# Recognition of a bacterial GNAT acetyltransferase by a nanobody

A protein surface that mixes charged, polar and hydrocarbon side chains poses a problem of compensation: a binder must cover the nonpolar parts while repaying each polar group for the water it loses. Here that surface is a patch of helices and adjoining loops on a bacterial acetyltransferase of the GNAT family, and the binder is a 114-residue nanobody.

Target sequence: MNIKLSTRRNLTLNNILPLYRANEWSAADKPDVLLSALTNSHSLITAWDGDNLVGLGNAISDGHLGVYYPHLLVHPSYQGRGIGYMIMNKMQEIYGGFHMQMLTADGKAIAFYKKIGFERAGQTEPMWIYSGGEH

Starting nanobody: DVQLQESGGGLVQAGGSLRLSCAASGSVDSLFLMGWWRQAPGKEREFVARIMNDGSTALADSVKGRFTISIDSAENTLALQMNRLKPEDTAVYYCFADSEDEYWGQGTQVTVSS

Backbone model:
């Protein structure tokens, strides 16, 4: 089993939509917006099994002080194989020395990120105006 | 299947140092990270430090500058060097490793007296 990481930005809708739909992420309901968001990220790390996209993670950053990780996902058939750690290792090479690394997480993702060293932000609460789907 | 064995805990005066060790055996080539967590009486278990298989490290803010995490790849031994210890560092320290499954040691007591 050879999973290869890439930083190339030559993604297509045919690459990303199967991955997002398999994870049931509502971002797949706005495919052109999703593709633009991923390709315009400060960093985009993709994971491949041959020609099949099996994981990705992106980052939004000023390049100096802070970074936010909007998406990290792995195809359900490939979960439990360390692909999320491989992607986050690459992110730590870029952002590990930054003042602030931020994300939001739910479910099993909370435990995954805690193992990497993320914590709840003490007395600080994340704030958002959220317009995502709820079905 | 991975087995973790901690050592090096004990009683130390404030300002002192201790070095914890964790020997890993079994299917260690599959590990993605190793680390240390601690649990003080009446508190939840909390993150202390971790090292990933690429060598990158992270430490909790409360121990940065005082603790150092390292690994001896030849012996598969994780170490936590703890300097300038404070009474609030008193806890049971657990070695932790992650792959497809989580692995925890049995814990070693660190007590820092004032």
């Amino acid at each position: 089993m050879n999973i290869k990481l890439s930083t190339r930005r030559n993604l297509t809708l045919n690459n990303i939509l199967p991955l997002y739909r398999a994870n049931e992420w509502s971002a797949a309901d706005k495919p052109d917006v999703l593709l633009s968001a991923l390709t315009n990220s400060h960093s985009l790390i993709t994971a491949w099994d041959g020609d099949n996209l099996v994981g990705l993670g992106n980052a939004i950053s000023d390049g100096h002080l802070g970074v936010y990780y909007p998406h990290l996902l792995v195809h359900p058939s490939y979960q439990g194989r360390g692909i999320g750690y491989m992607i986050m290792n690459k992110m730590q090479e870029i952002y590990g020395g930054f003042h602030m690394q931020m994300l939001t997480a739910d479910g099993k993702a909370i435990a995954f990120y805690k193992k990497i060293g993320f914590e709840r932000a003490g007395q600080t609460e994340p704030m958002w105006i959220y317009s995502g789907g709820e079905h | 299947d991975v087995q973790l064995q901690e050592s090096g805990g004990g009683l130390v005066q404030a300002g002192g140092s201790l070095r914890l060790s964790c020997a890993a055996s079994g299917s260690v080539d599959s590990l993605f990270l190793m680390g240390w967590w601690r649990q003080a009486p009446g508190k939840e278990r909390e993150f202390v430090a971790r090292i990933m298989n690429d060598g990158s490290t992270a430490l909790a803010d409360s121990v940065k500058g005082r603790f150092t995490i390292s690994i001896d790849s030849a012996e598969n031994t994780l170490a936590l060097q703890m300097n300038r210890l404070k009474p609030e560092d008193t806890a049971v320290y657990y070695c932790f490793a992650d792959s497809e499954d989580e692995y925890w040691g049995q814990g070693t007591q660190v007590t820092v007296s004032s």

Residues are numbered sequentially along each chain, not by an antibody convention. All structures and outcomes here are computed, not measured. Each step makes one edit to the running best, initially the starting nanobody.

1. The edit p.Asp54Gly removes a CDR2 side chain that rests against the target's Asn89, close to the like charge of target Glu93. Compared with the running best, the predicted result is far better. Gly54 only grazes Asn89, and the binder's Met52 loses its contact with target Ile116. Relief from charge repulsion and from crowding probably outweighs the lost packing. The edit is carried forward.

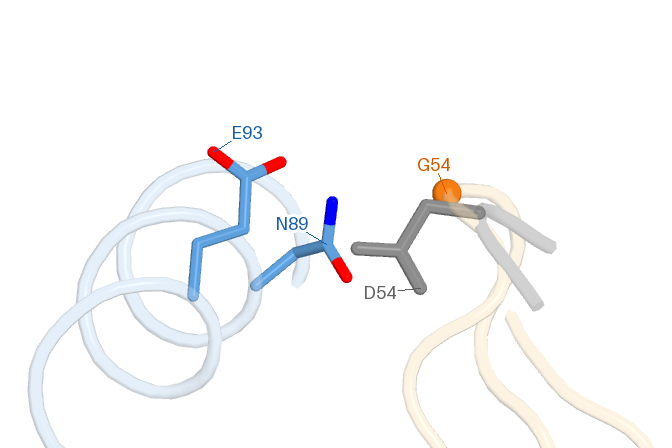
The edit p.Asp54Gly near Asn89 and Glu93, with the old side chain in gray, the new residue in orange and target residues in blue. The close-ups each come from a single predicted structure, whose polar contacts are dashed; the description keeps to bonds found in a majority of the models.

2. In CDR1, p.Leu33Ile alters a residue that packs against target Tyr85. When it is introduced, binding is predicted to improve. Ile33 keeps Tyr85 and also reaches target Ile116, while the binder's Phe32 and Met52 pick up target Met86 and Met88, respectively. Moving the branch closer to the backbone appears to seat this whole nonpolar cluster more snugly. The edit joins the running best.

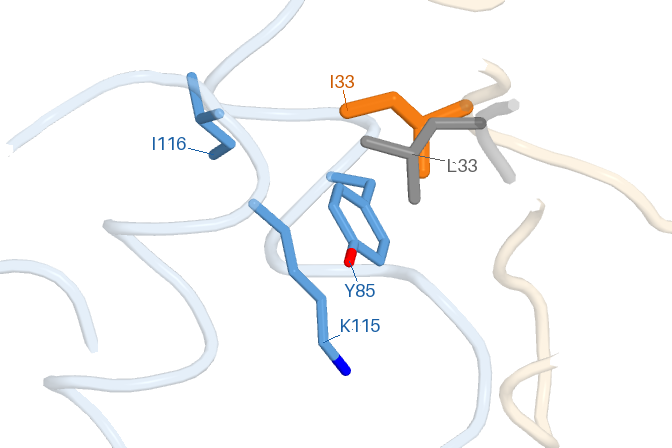
The edit p.Leu33Ile with target Tyr85, Lys115 and Ile116.

3. The edit p.Gly54Asp returns the original residue to CDR2, where glycine just brushes target Asn89. Relative to the running best, it greatly weakens the predicted association. The complex has no reliable modelled arrangement, so no new contacts can be read. The result agrees with step 1 and suggests that a carboxylate near target Glu93 remains costly with Ile33 present. Gly54 stays.

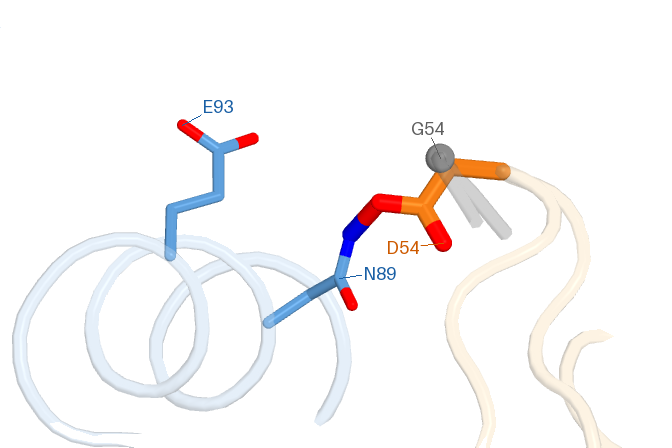
The edit p.Gly54Asp with target Asn89 and Glu93.

4. The edit p.Met52Ile replaces a CDR2 methionine lying against target Tyr85, Met88 and Asn89. Predicted binding under this edit is severely impaired. Ile52 retains only Asn89. The binder's Ser56 gains a hydrogen bond to that residue, but its Phe32 leaves target Met86 and its Arg50 loses a hydrogen bond to target Gln92. Methionine's long, flexible chain probably follows the helix surface in a way that a shorter, branched one cannot. Met52 is retained.

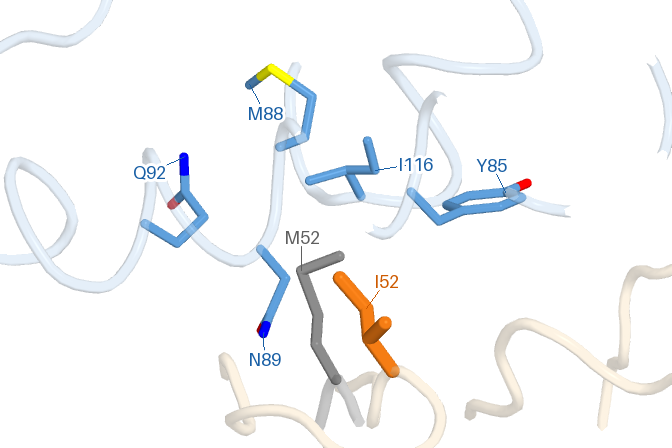
The edit p.Met52Ile with target Tyr85, Met88, Asn89, Gln92 and Ile116.

5. With p.Gly54Ile, a hydrocarbon side chain replaces the glycine that skims target Asn89. In this variant, predicted recognition is poorer than in the running best. Ile54 finds no lasting contact with the target. Since isoleucine is uncharged, repulsion cannot be the whole story here, and the loop may need glycine's small size or backbone freedom. The edit is dropped.

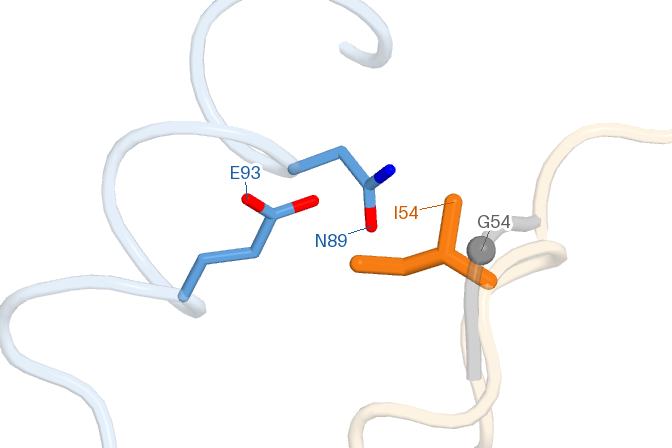
The edit p.Gly54Ile with target Asn89 and Glu93.

6. The edit p.Gly54Asn puts a neutral amide at the same point of light contact with target Asn89. Next to the running best, the variant is expected to bind worse. Asn54 packs against Asn89 and hydrogen-bonds to target Glu93, but the binder's Met52 loses target Met88. An exposed hydrogen bond may be too little payment for disturbed nonpolar packing. Glycine, which outperforms all three alternatives, is kept.

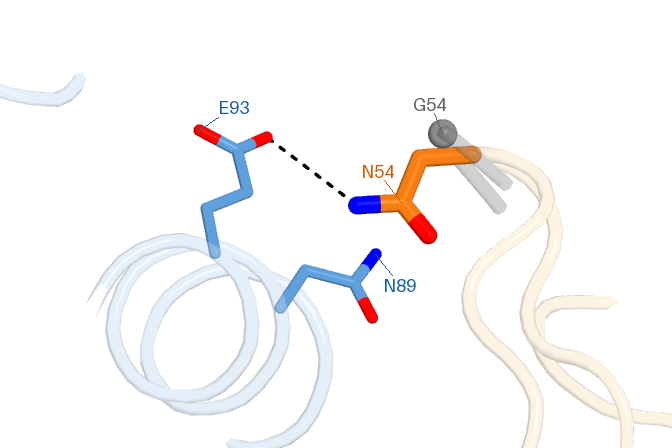
The edit p.Gly54Asn with target Asn89 and Glu93.

7. In CDR3, p.Glu102Trp exchanges a glutamate that forms a salt bridge with target Lys115 for a large aromatic residue. Against the running best, the computed outcome is far worse. The variant cannot be placed on the target with confidence. Tryptophan cannot balance the lysine's charge, and its bulk may add to the penalty. Glu102 remains.

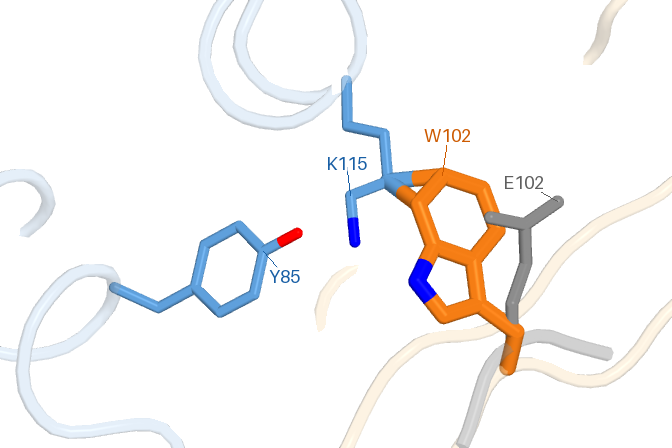
The edit p.Glu102Trp with target Tyr85 and Lys115.

8. The edit p.Asp98Tyr changes a CDR3 residue that both packs against and hydrogen-bonds to target Tyr85, and forms another salt bridge with target Lys115. If it is introduced, binding is predicted to weaken sharply. Tyr98 still touches Tyr85 but makes neither polar interaction. The binder's Ile33 loses target Ile116, while its Ser56 gains target Gln92. A compact carboxylate serving two partners seems worth much more than a ring in this position. Asp98 is kept.

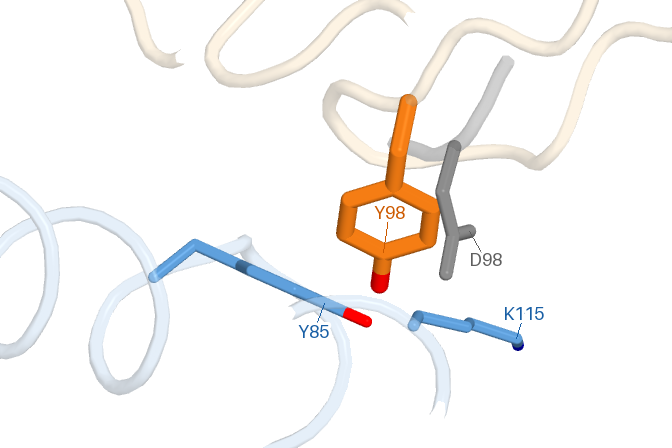
The edit p.Asp98Tyr with target Tyr85 and Lys115.

9. The edit p.Glu100Pro affects a CDR3 residue resting on Gly80 and Arg81 in a target loop. Relative to the running best, it weakens the modelled association. Pro100 only grazes those two residues. Proline restricts the backbone and removes an amide hydrogen, so it may distort the loop that also carries Asp98 and Glu102. The running best is unchanged.

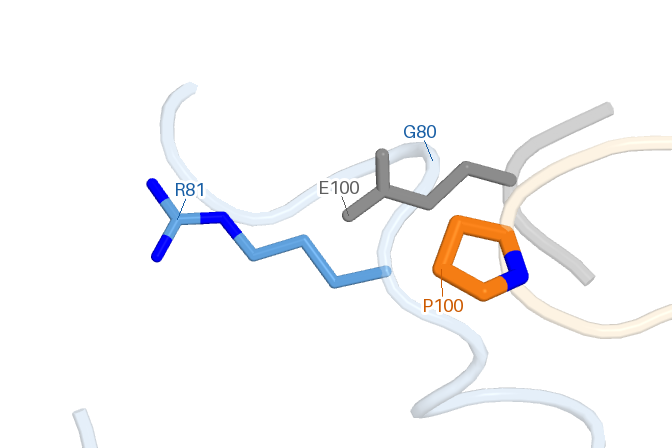
The edit p.Glu100Pro with target Gly80 and Arg81.

10. The edit p.Phe96Tyr adds a hydroxyl to a CDR3 ring that packs against target Lys115. Predicted binding under this edit is greatly impaired. Tyr96 preserves the packing and gains a hydrogen bond to the Lys115 backbone, so the contacts do not explain the result. Possibly the space suits a wholly nonpolar ring, and burying a polar group costs more than the bond returns. Phe96 stays.

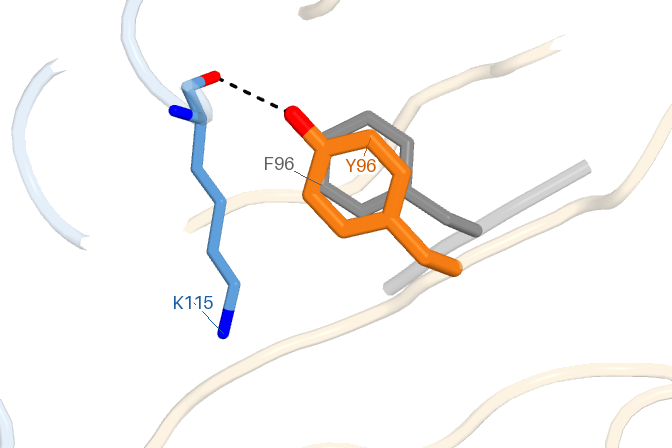
The edit p.Phe96Tyr with target Lys115.

11. With p.Glu100Ala, the glutamate lying against target Gly80 and Arg81 is cut back to a methyl group. In this variant, predicted recognition is about equal to that of the running best. Ala100 has only a faint contact with Gly80. The glutamate's charge and packing therefore seem dispensable, which supports a backbone explanation for step 9. With no clear gain, the edit is not adopted.

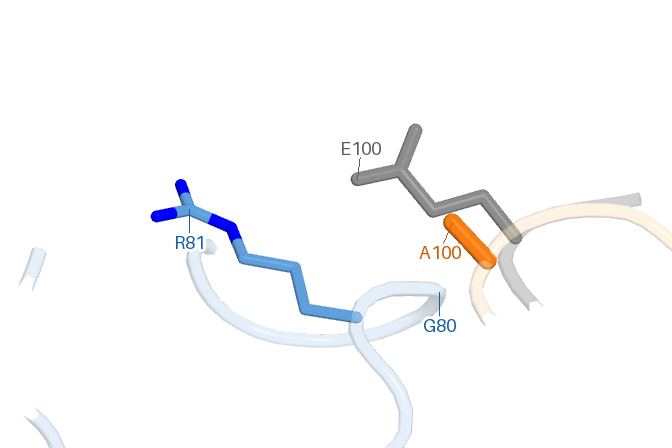
The edit p.Glu100Ala with target Gly80 and Arg81.

12. The edit p.Glu100Ile places a branched hydrocarbon where glutamate meets target Gly80 and Arg81. Next to the running best, the variant is predicted to bind worse. Ile100 just brushes Gly80, as alanine does, so contacts alone do not separate the two. Branching next to the backbone may constrain the loop, as proline's ring might. Glu100 is retained.

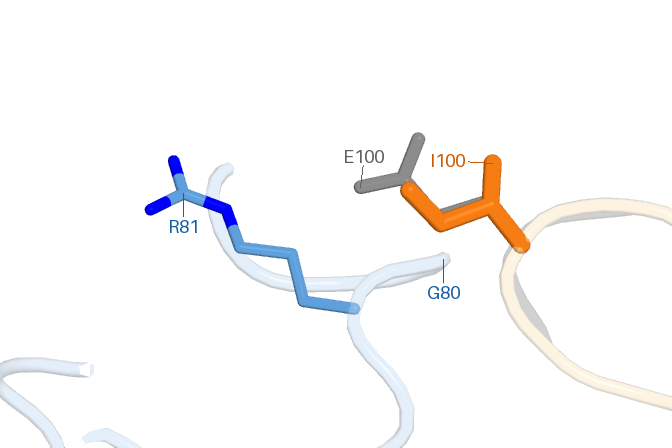
The edit p.Glu100Ile with target Gly80 and Arg81.

13. The edit p.Phe96Glu substitutes a carboxylate for the ring packed against target Lys115. Compared with the running best, the predicted result is far worse. No dependable bound structure emerges. Although an acid might seem a natural partner for lysine, this position probably covers the hydrocarbon stem of that side chain, whose charge Asp98 and Glu102 already meet. The edit is discarded.

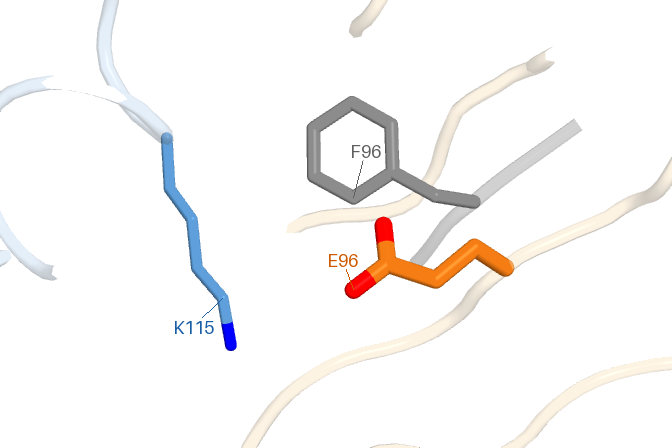
The edit p.Phe96Glu with target Lys115.

14. In CDR1, p.Phe32Leu replaces a ring that spans target Arg81, Gly82, Tyr85 and Met86. When it is introduced, binding is expected to improve. Leu32 gives up Arg81 and keeps the other three. A smaller, more adaptable side chain may fit better where the target's loop meets its helix, though the contacts alone do not account for the gain. The edit is carried forward.

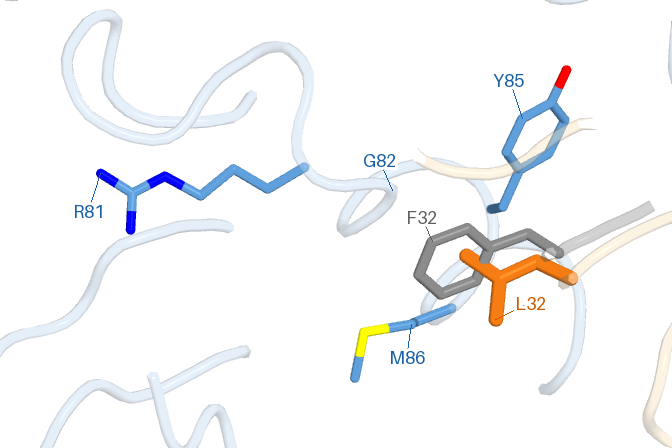
The edit p.Phe32Leu with target Arg81, Gly82, Tyr85 and Met86.

15. The edit p.Arg50Tyr changes a CDR2 arginine that packs against target Ile116 and hydrogen-bonds both to its backbone and to target Gln92. Relative to the running best, it greatly weakens the predicted association. The variant's position on the target is uncertain. Arginine's reach and multiple hydrogen-bond donors probably link two parts of the site that a rigid phenol cannot bridge. Arg50 stays.

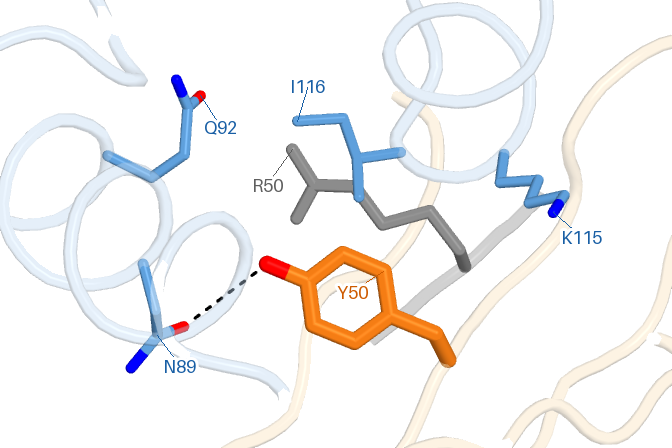
The edit p.Arg50Tyr with target Asn89, Gln92, Lys115 and Ile116.

16. The edit p.Phe96Glu is applied again, now with Leu32 present, to the ring that lies against target Lys115. Predicted binding under this edit is severely impaired. As in step 13, no trustworthy complex results, suggesting that the need for a nonpolar ring here persists after the change in CDR1. Phe96 is kept.

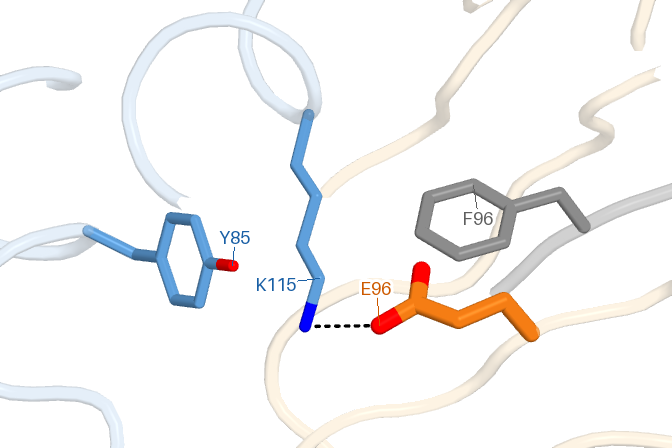
The edit p.Phe96Glu with target Tyr85 and Lys115.

The best design overall is p.Phe32Leu + p.Leu33Ile + p.Asp54Gly. Its interface is modelled with confidence, and it is predicted to bind far better than the starting nanobody.

Final nanobody: DVQLQESGGGLVQAGGSLRLSCAASGSVDSLLIMGWWRQAPGKEREFVARIMNGGSTALADSVKGRFTISIDSAENTLALQMNRLKPEDTAVYYCFADSEDEYWGQGTQVTVSS

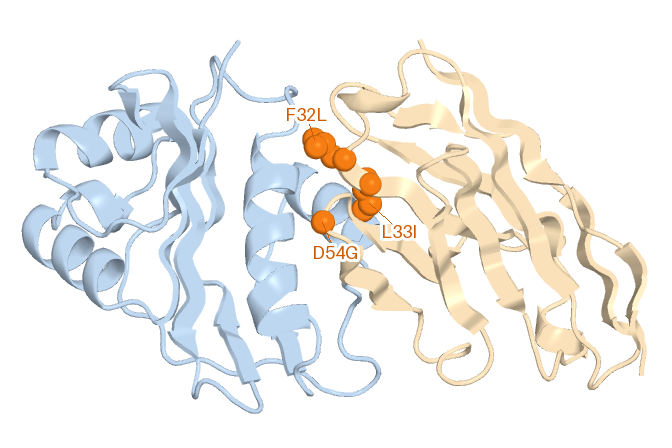
The final complex, with the target in pale blue, the binder in pale orange and the side chains that differ from the start as orange spheres.

The predictions favor a binder that serves each part of target Lys115 separately, with acids at positions 98 and 102 for its charge and phenylalanine at 96, probably for its stem. Around target Tyr85, Met86, Met88 and Ile116, they favor closely fitted nonpolar side chains: leucine at 32, isoleucine at 33 and methionine at 52. Arginine at 50 ties target Gln92 to the Ile116 backbone, and glycine is preferred at 54, beside target Asn89. The framework's Trp37 and Phe47 cover target Lys114 through Gly117, and its Asp61 lies near the like charge of target Glu119, but these three are untested. Position 100 accepts glutamate or alanine.

The same predictions argue against a side chain at 54, especially an acid near target Glu93, and against polar groups at 96, isoleucine at 52, and proline or isoleucine at 100. They also disfavor trading the charged residues at 50, 98 and 102 for aromatic rings. On this surface, a close fit appears to count for more than added bulk or an extra hydrogen bond.